Researcher: The target is the KH-like domain of the GTPase Der from Flavobacterium johnsoniae, and the binder is an antibody Fv.

Target sequence: QRISTSKFNEYMLKVIEAYPPPAMKGKYVKIKYCMQLPTQTPQFVFFANLPQYVKEPYKRYLENKIRDNWDFAGVPIDIYIREK

Starting design: VH: QVQLVESGGGVVRPGRSLRLSCAASGFTFSKYDMNWVRQAPGKGLEWVAYISNDGSKKYYRDSVKGRFTISRDDSKNTLYLQMNSLRTEDTAVYYCARAPEAYPGDDHFKDVLDVWGLGTTVTVSS VL: DIVMTQSPLSLSVTPGEPASISCRSSQSVENRNGLDFLDWYLQKPGHSPQLLIYLAWVRASGVPDRFSGSGSGTEYTLKISRVEAEDVGVYYCMQSGKYPPTFGQGTKLEIK

Predicted starting complex, target first:
Amino acid sequence: QRISTSKFNEYMLKVIEAYPPPAMKGKYVKIKYCMQLPTQTPQFVFFANLPQYVKEPYKRYLENKIRDNWDFAGVPIDIYIREK
Amino acid sequence: QVQLVESGGGVVRPGRSLRLSCAASGFTFSKYDMNWVRQAPGKGLEWVAYISNDGSKKYYRDSVKGRFTISRDDSKNTLYLQMNSLRTEDTAVYYCARAPEAYPGDDHFKDVLDVWGLGTTVTVSS
Amino acid sequence: DIVMTQSPLSLSVTPGEPASISCRSSQSVENRNGLDFLDWYLQKPGHSPQLLIYLAWVRASGVPDRFSGSGSGTEYTLKISRVEAEDVGVYYCMQSGKYPPTFGQGTKLEIK
């Protein structure tokens, strides 16, 4: 069960724009690109300017939105935030 | 278990042809892009050719263009490399290699080689 | 074609000690989205190559966490935090950010 990068970006970037990561210490976190890694278990990476400021509540928000649009019932999802 | 097994290697004189086969098992072959990679004796790895999962895209290294043809037969779970006009510098162990499952319109990982075959040896000498 | 240059070409390591292998490209291997398409492979003696790391830092399935990758642009590093006997072999970097895909010349790792 893999999602194409174009479909994943199309949906998830709108999700992020609607509810961006909270600003931290006066700095805005921007996520401009994301993709599913080609792994047996579902693993997703989001590329942010300030990944250290994307905290667990926001990662749960992203996971919930992934599960809202794609069926991963009963399957653990891993979310990675990387600098770019 | 996921497995790739090459066959069809051998010893031939320059100018002759060989056809390599790579038998795939343990996965849905038609969903995966495939590659050939070779390794000359005592040397490093060299990418040779790529074919998309649906066969619509084929890419070759410049030194084999016009001589080698990559193809696949999904009904037989088999990847092929037709090697014509062989040269001594084509002497190598040839590996078939699988990229991760292909997505429509998404080729980010087409050359990430997550499963490799056992290799088959091609020797081109006079 | 992009030339991939590995350093060192040979490495002798006492078991339990760290190892570091670098890979430098003649031009950037980032794709237009800024992703680092740099992979690492290990070829153990007498075996086919196996994928260790892709996307510069992602470990392939089954690869121990003592292996890690880093870098961007033109310079990449594979690190082994504690070398074990099973890590012996030749390590190759490969770029696939720009066609054709090209490998480094290899780094042979031996146990001292």

Where is the site?

Modeller: It spans strands carrying Tyr33, Met35, Val45, Phe47, Tyr80 and Arg82, a loop with Leu37 and Pro38, the stretch from Arg2 to Thr5, and the terminal Lys84. Target residues have no prefix; H: and L: mark the binder's heavy and light chains, each numbered sequentially. None of these binders has been made or assayed, so structures and outcomes alike are predictions.

Researcher: The first trial puts arginine in place of H:Glu101, which grazes Arg2, and valine in place of L:Leu35, which rests on Met35 and Phe47. What happens?

Modeller: Predicted binding is improved, and this becomes the current lead. H:Arg101 makes a backbone hydrogen bond to Arg2 and L:Val35 adds contact with Tyr33, although H:Asp106 loses its bond to the Thr5 backbone. Either replacement could be responsible.

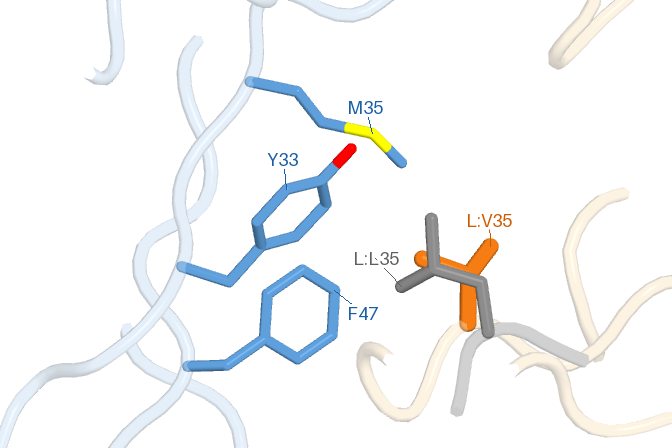
Valine (orange) in place of L:Leu35 (gray), with target Tyr33, Met35 and Phe47 (blue). Here and below, any dashes link polar atoms that lie close in one sampled model; the discussion ignores those that don't recur across predictions.

Researcher: H:His108 touches Thr5 and Met35 and hydrogen-bonds to Tyr33, while L:Asp36 forms a salt bridge with Lys84. What about tyrosine and glutamate in their respective places?

Modeller: Predicted affinity is lower than the current lead's. Tyrosine keeps the histidine's contacts and H:Asp106 regains its backbone bond, but the salt bridge disappears, perhaps because the longer glutamate misplaces its charge.

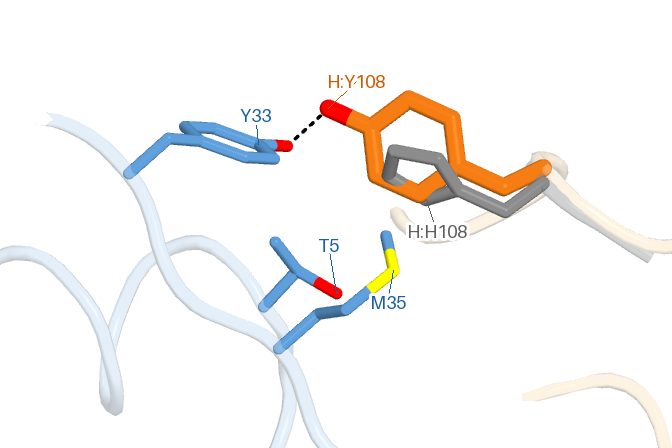
Tyrosine in place of H:His108, with Thr5, Tyr33 and Met35.

Researcher: And leucine in place of H:Tyr103, which lies against Arg2, Ile3 and Ser4?

Modeller: That is computed to be favorable and is carried forward. Leucine retains Arg2 and Ser4, and H:His108 settles against Tyr33, while L:Glu30 loses its salt bridge with Lys84. A smaller side chain may let the heavy-chain loop seat better.

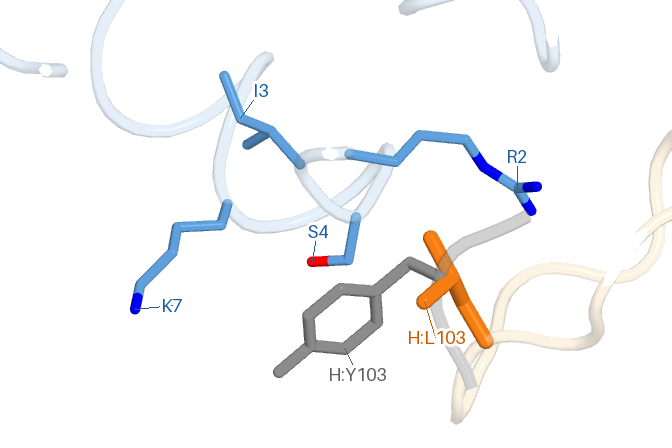
Leucine in place of H:Tyr103, with Arg2, Ile3, Ser4 and Lys7.

Researcher: What about tryptophan in place of that H:Leu103, plus phenylalanine in place of H:His108, now touching Thr5, Tyr33 and Met35?

Modeller: Predicted binding is reduced. Tryptophan keeps leucine's partners, but phenylalanine touches only Thr5, and light-chain bonds to Tyr33 and Lys84 rearrange. Phenylalanine cannot supply histidine's hydrogen bond to Tyr33, a plausible part of the cost.

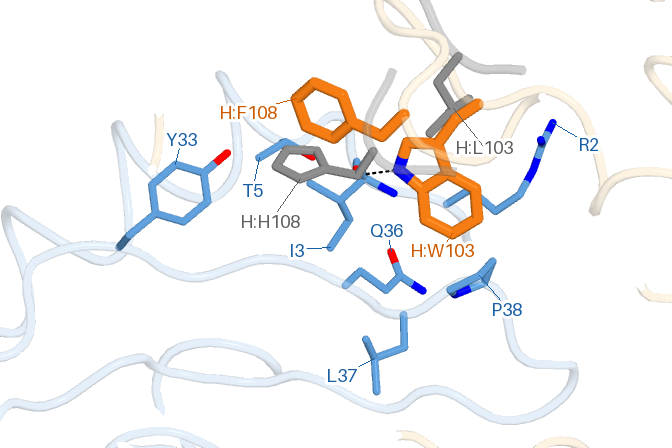
Tryptophan in place of H:Leu103 and phenylalanine in place of H:His108, with Arg2, Thr5 and Tyr33.

Researcher: H:Asp106 sits against Thr5 and hydrogen-bonds to it. How does asparagine fare in its place?

Modeller: Predicted affinity is much lower. Asparagine still bonds to Thr5 but no longer nestles against it. H:His108 lets go of Tyr33, which bonds to L:Asn33 instead, and L:Arg32 releases Lys84. With size nearly constant, the carboxylate itself probably helps organize this region.

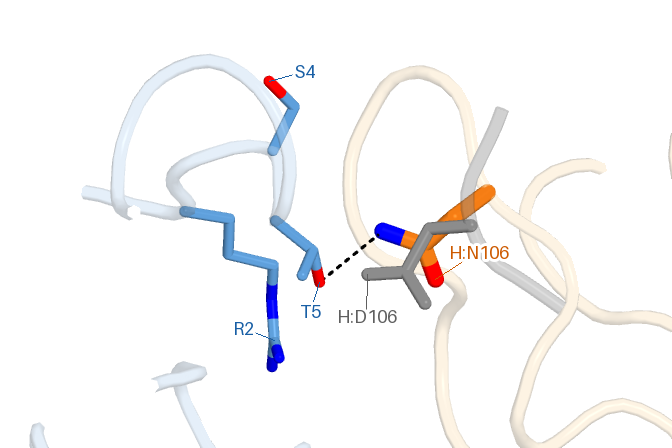
Asparagine in place of H:Asp106, with Arg2, Ser4 and Thr5.

Researcher: Next is glutamine in place of L:Glu30, now without a stable partner, and glutamate in place of L:Arg32, which has a backbone hydrogen bond to Lys84.

Modeller: Predicted affinity is higher, so both join the current lead. Glutamine finds no lasting contact and glutamate only skims Lys84, so the contacts do not explain the gain. Removing positive charge near a lysine might help.

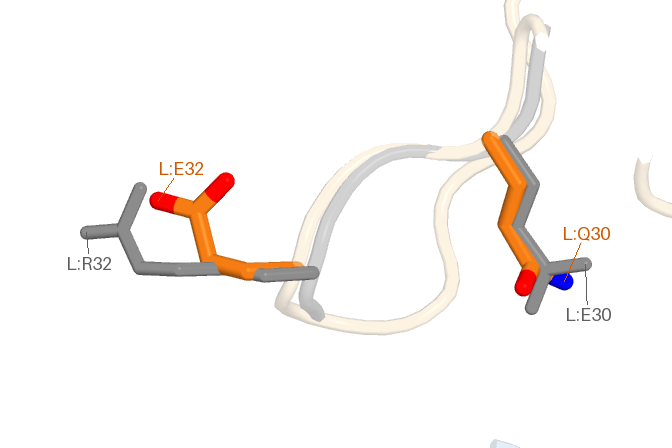
Glutamate in place of L:Arg32 and glutamine in place of L:Glu30.

Researcher: Suppose glutamate returns in place of H:Arg101, backbone-bonded to Arg2, with isoleucine in place of L:Gly97, which has no regular target contact?

Modeller: Predicted binding is essentially unchanged, and the current lead stays. Glutamate keeps the backbone bond, which apparently does not require arginine, and isoleucine engages nothing consistently.

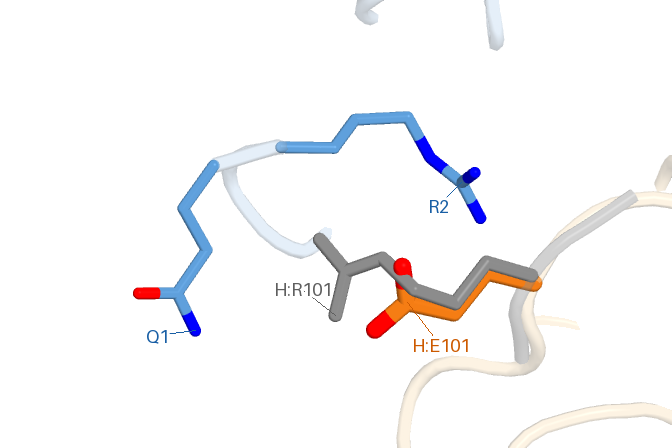
Glutamate in place of H:Arg101, with Gln1 and Arg2.

Researcher: What of aspartate in place of H:Leu103, on Arg2 and Ser4, with tryptophan in place of L:Val35, on Met35 and Phe47?

Modeller: The pair is computed to be strongly unfavorable. No reliable bound arrangement emerges, so the new contacts are unknown. Tryptophan may overcrowd valine's space, or aspartate may be costly to shield from water.

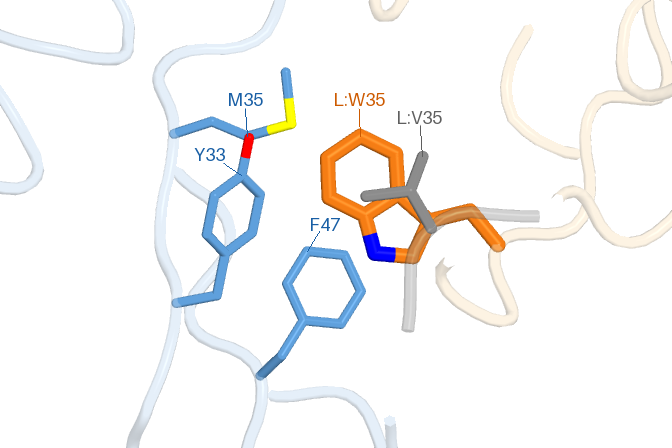
Tryptophan in place of L:Val35, with Tyr33, Met35 and Phe47.

Researcher: Another trial puts glutamate in place of H:Arg101, beside Arg2, and also in place of L:Lys98, which lacks a steady target partner.

Modeller: Predicted affinity is about the same, and neither is kept. The backbone bond persists, H:Phe109 gains contact with Arg2, and L:Glu98 stays unengaged. Simply making the binder more negative seems to offer little.

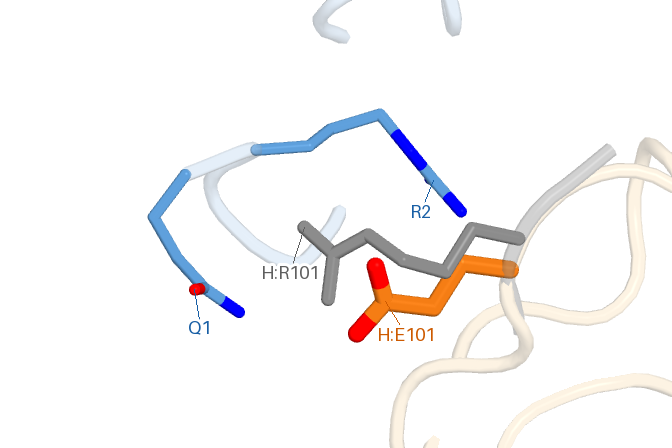
Glutamate in place of H:Arg101, beside Gln1 and Arg2.

Researcher: L:Trp57 covers Val45, Tyr80 and Arg82, and L:Val58 touches Leu37. What if leucine takes the tryptophan's place and tryptophan the valine's?

Modeller: Predicted binding is sharply reduced. L:Leu57 only brushes Arg82, while L:Trp58 reaches Leu37, Val45, Tyr80 and Arg82. The same patch is covered, which suggests that the ring's exact placement matters.

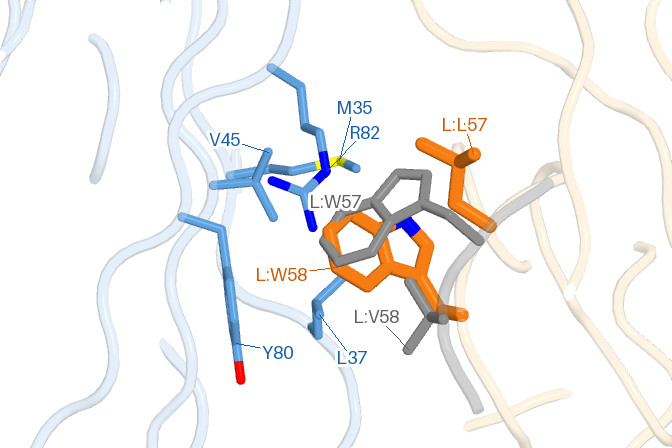
Tryptophan in place of L:Val58 and leucine in place of L:Trp57, with Leu37, Val45, Tyr80 and Arg82.

Researcher: And aspartate in place of L:Trp57 on that patch, with tyrosine in place of L:Gly34, which lightly meets Phe47, Glu83 and Lys84?

Modeller: Far lower affinity is predicted, with no trustworthy placement of the binder. Aspartate could in principle pair with Arg82, but it lacks tryptophan's broad nonpolar face. Tyrosine may also strain a loop shaped around glycine.

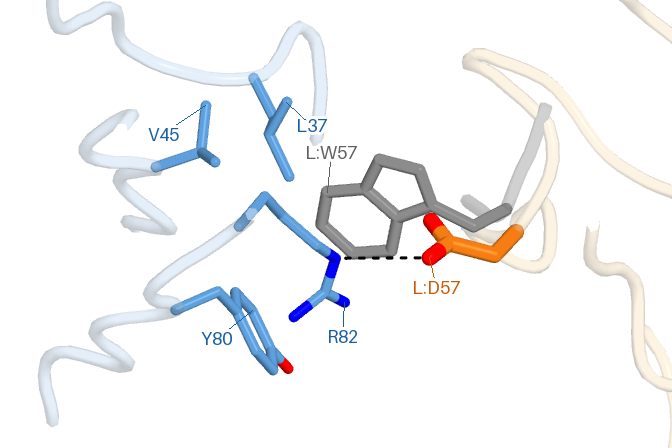
Aspartate in place of L:Trp57, with Leu37, Val45, Tyr80 and Arg82.

Researcher: How about methionine in place of L:Val35, against Met35 and Phe47, and glutamine in place of L:Trp57, against Val45, Tyr80 and Arg82?

Modeller: This is computed to be very unfavorable, and the complex is too uncertain to read. Flexible side chains may hold these patches less well than compact valine and a rigid ring, though their effects cannot be separated.

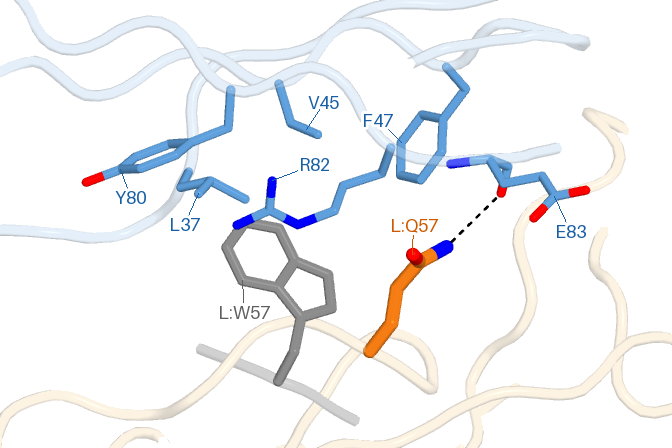
Glutamine in place of L:Trp57, with Val45, Phe47, Tyr80 and Arg82.

Researcher: Next comes asparagine in place of H:Arg101, bonded to Arg2, and tryptophan in place of L:Tyr54, a framework residue leaning on Pro38.

Modeller: Predicted binding is greatly reduced. Yet the backbone bond survives, tryptophan touches Leu37, Pro38 and Thr39, H:Leu103 reaches Ile3, and L:Asp36 forms a salt bridge with Arg82. These contacts leave the loss unexplained; touching more need not mean fitting better.

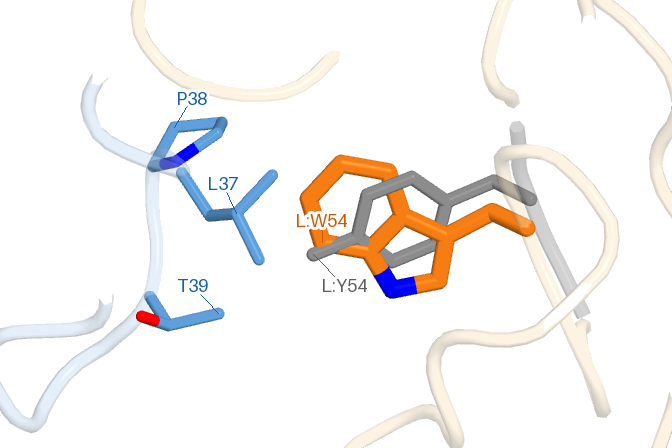
Tryptophan in place of L:Tyr54, with Leu37, Pro38 and Thr39.

Researcher: What follows from asparagine in place of H:Leu103, on Arg2 and Ser4, and histidine in place of L:Asn33, on Tyr33?

Modeller: Predicted binding is roughly unchanged, so the current lead stands. Asparagine touches Arg2 and hydrogen-bonds to the backbone of Arg2 and Ile3, while histidine stays against Tyr33. Those polar bonds may offset the lost Ser4 contact.

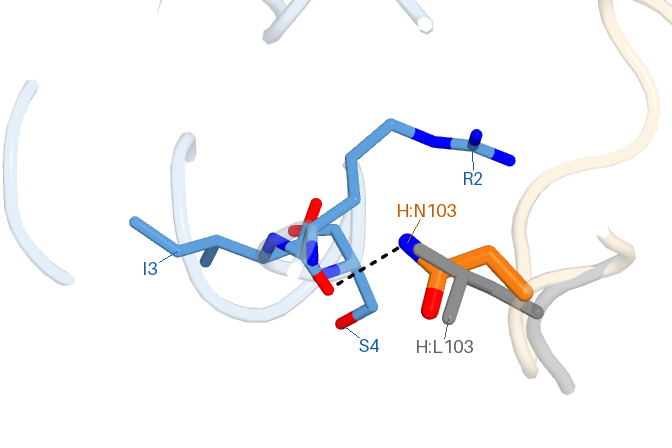
Asparagine in place of H:Leu103, with Arg2, Ile3 and Ser4.

Researcher: And methionine in place of H:Arg101, with its bond to Arg2, alongside asparagine in place of L:Leu55, which just reaches Met35 and Leu37?

Modeller: Predicted affinity is much lower. The binder shifts, methionine has no stable contact, and asparagine only grazes Met35. Since glutamate seems tolerated in place of H:Arg101, added polarity beside a nonpolar patch is a plausible cause, but it is not isolated.

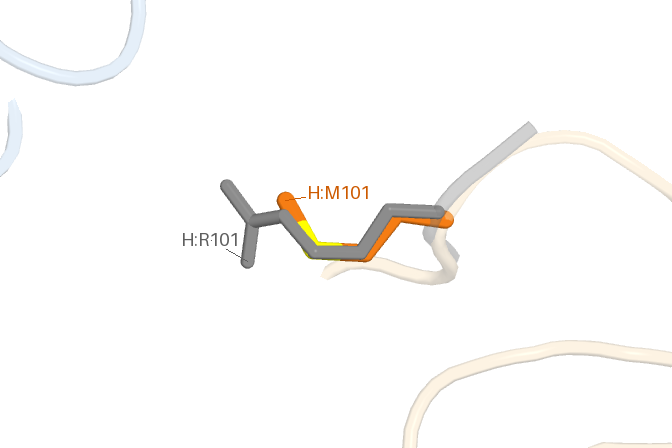
Methionine in place of H:Arg101, with the old binder superimposed on the new pose.

Researcher: Consider histidine in place of H:Arg101, at Arg2, with arginine in place of L:Trp57, over Val45, Tyr80 and Arg82.

Modeller: Together they are computed to be highly unfavorable. Histidine preserves the backbone bond, but L:Arg57 brings positive charge close to Arg82. Repulsion probably compounds the loss of aromatic packing.

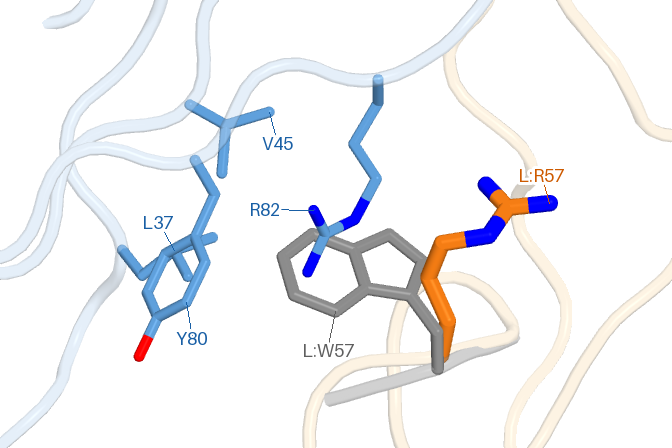
Arginine in place of L:Trp57, with Leu37, Val45, Tyr80 and Arg82.

Researcher: What about serine in place of H:Pro104, which brushes Ser4, and leucine in place of H:Asp106, now hydrogen-bonded to both the side chain and backbone of Thr5?

Modeller: Predicted binding is severely reduced, and no dependable complex emerges. Leucine's side chain cannot accept those bonds, and losing proline may loosen the loop.

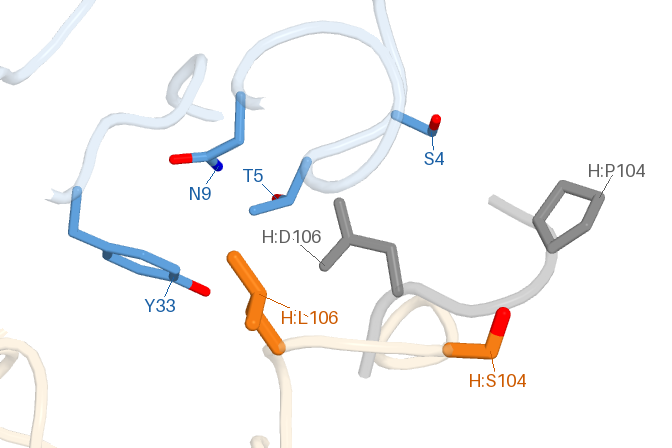
Leucine in place of H:Asp106 and serine in place of H:Pro104, overlaid on the earlier design's pose, with Ser4, Thr5, Asn9 and Tyr33.

Researcher: And phenylalanine alone in place of H:Asp106, that partner of Thr5?

Modeller: Predicted affinity is far lower. The ring lies against Gln36 and Pro38 instead, while H:Leu103 loses Ser4 and H:His108 loses Thr5. Aspartate appears to anchor its neighbors as well as itself.

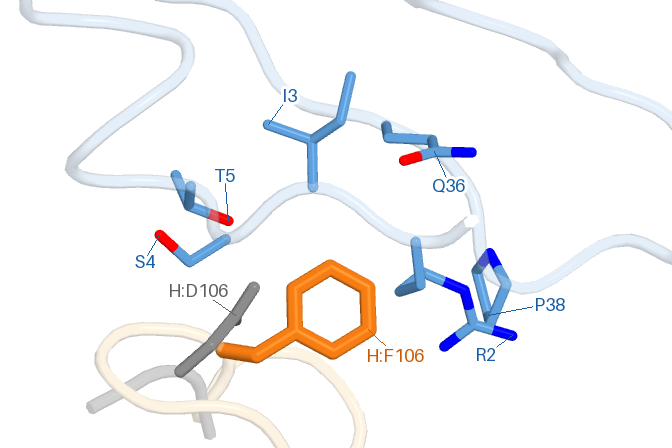
Phenylalanine in place of H:Asp106, with Ser4, Thr5, Gln36 and Pro38.

Researcher: Which design comes out best overall?

Modeller: The one carrying H:Arg101, H:Leu103, L:Gln30, L:Glu32 and L:Val35. Its predicted binding is greatly improved over the start, with moderate confidence in the modelled interface.

Its sequence: VH: QVQLVESGGGVVRPGRSLRLSCAASGFTFSKYDMNWVRQAPGKGLEWVAYISNDGSKKYYRDSVKGRFTISRDDSKNTLYLQMNSLRTEDTAVYYCARAPRALPGDDHFKDVLDVWGLGTTVTVSS VL: DIVMTQSPLSLSVTPGEPASISCRSSQSVQNENGVDFLDWYLQKPGHSPQLLIYLAWVRASGVPDRFSGSGSGTEYTLKISRVEAEDVGVYYCMQSGKYPPTFGQGTKLEIK

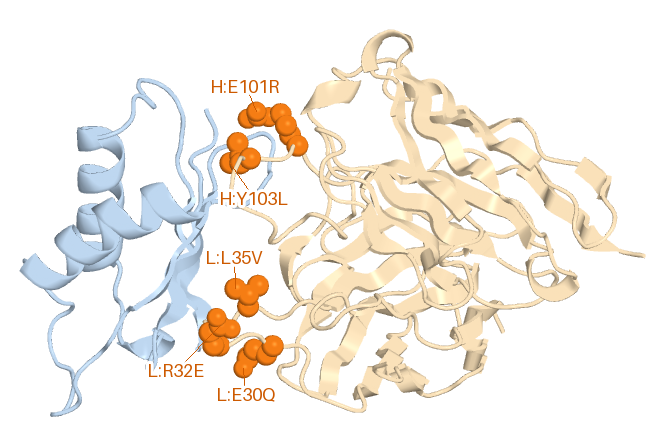
The whole final complex, with the target pale blue, the binder pale orange and side chains that differ from the start as orange spheres.

Researcher: So what does this target want from a binder?

Modeller: On the heavy chain, the predictions favor a polar anchor: H:Asp106 bonded to Thr5, supported by H:His108 bonded to Tyr33. Beside Arg2 and Ser4 they prefer H:Leu103 to tyrosine, and asparagine appears tolerated. H:Arg101 binds through the backbone, so its side chain seems less important.

On the light chain, they favor the broad ring of L:Trp57 across Val45, Tyr80 and Arg82, and compact, nonpolar L:Val35 on Met35 and Phe47. H:Pro100, H:Phe109, L:Tyr54 and L:Val58 supply nonpolar surface around Leu37 and Pro38, while L:Gln30 and L:Glu32 are favored as a pair at the rim.

They argue most directly against replacing H:Asp106, even with asparagine. Every variant lacking L:Trp57 also has far lower predicted affinity, though each carries a second replacement. With the same caveat, they discourage extra bulk at L:Gly34, L:Val35 or L:Tyr54, a polar residue at L:Leu55, and larger rings at H:His108.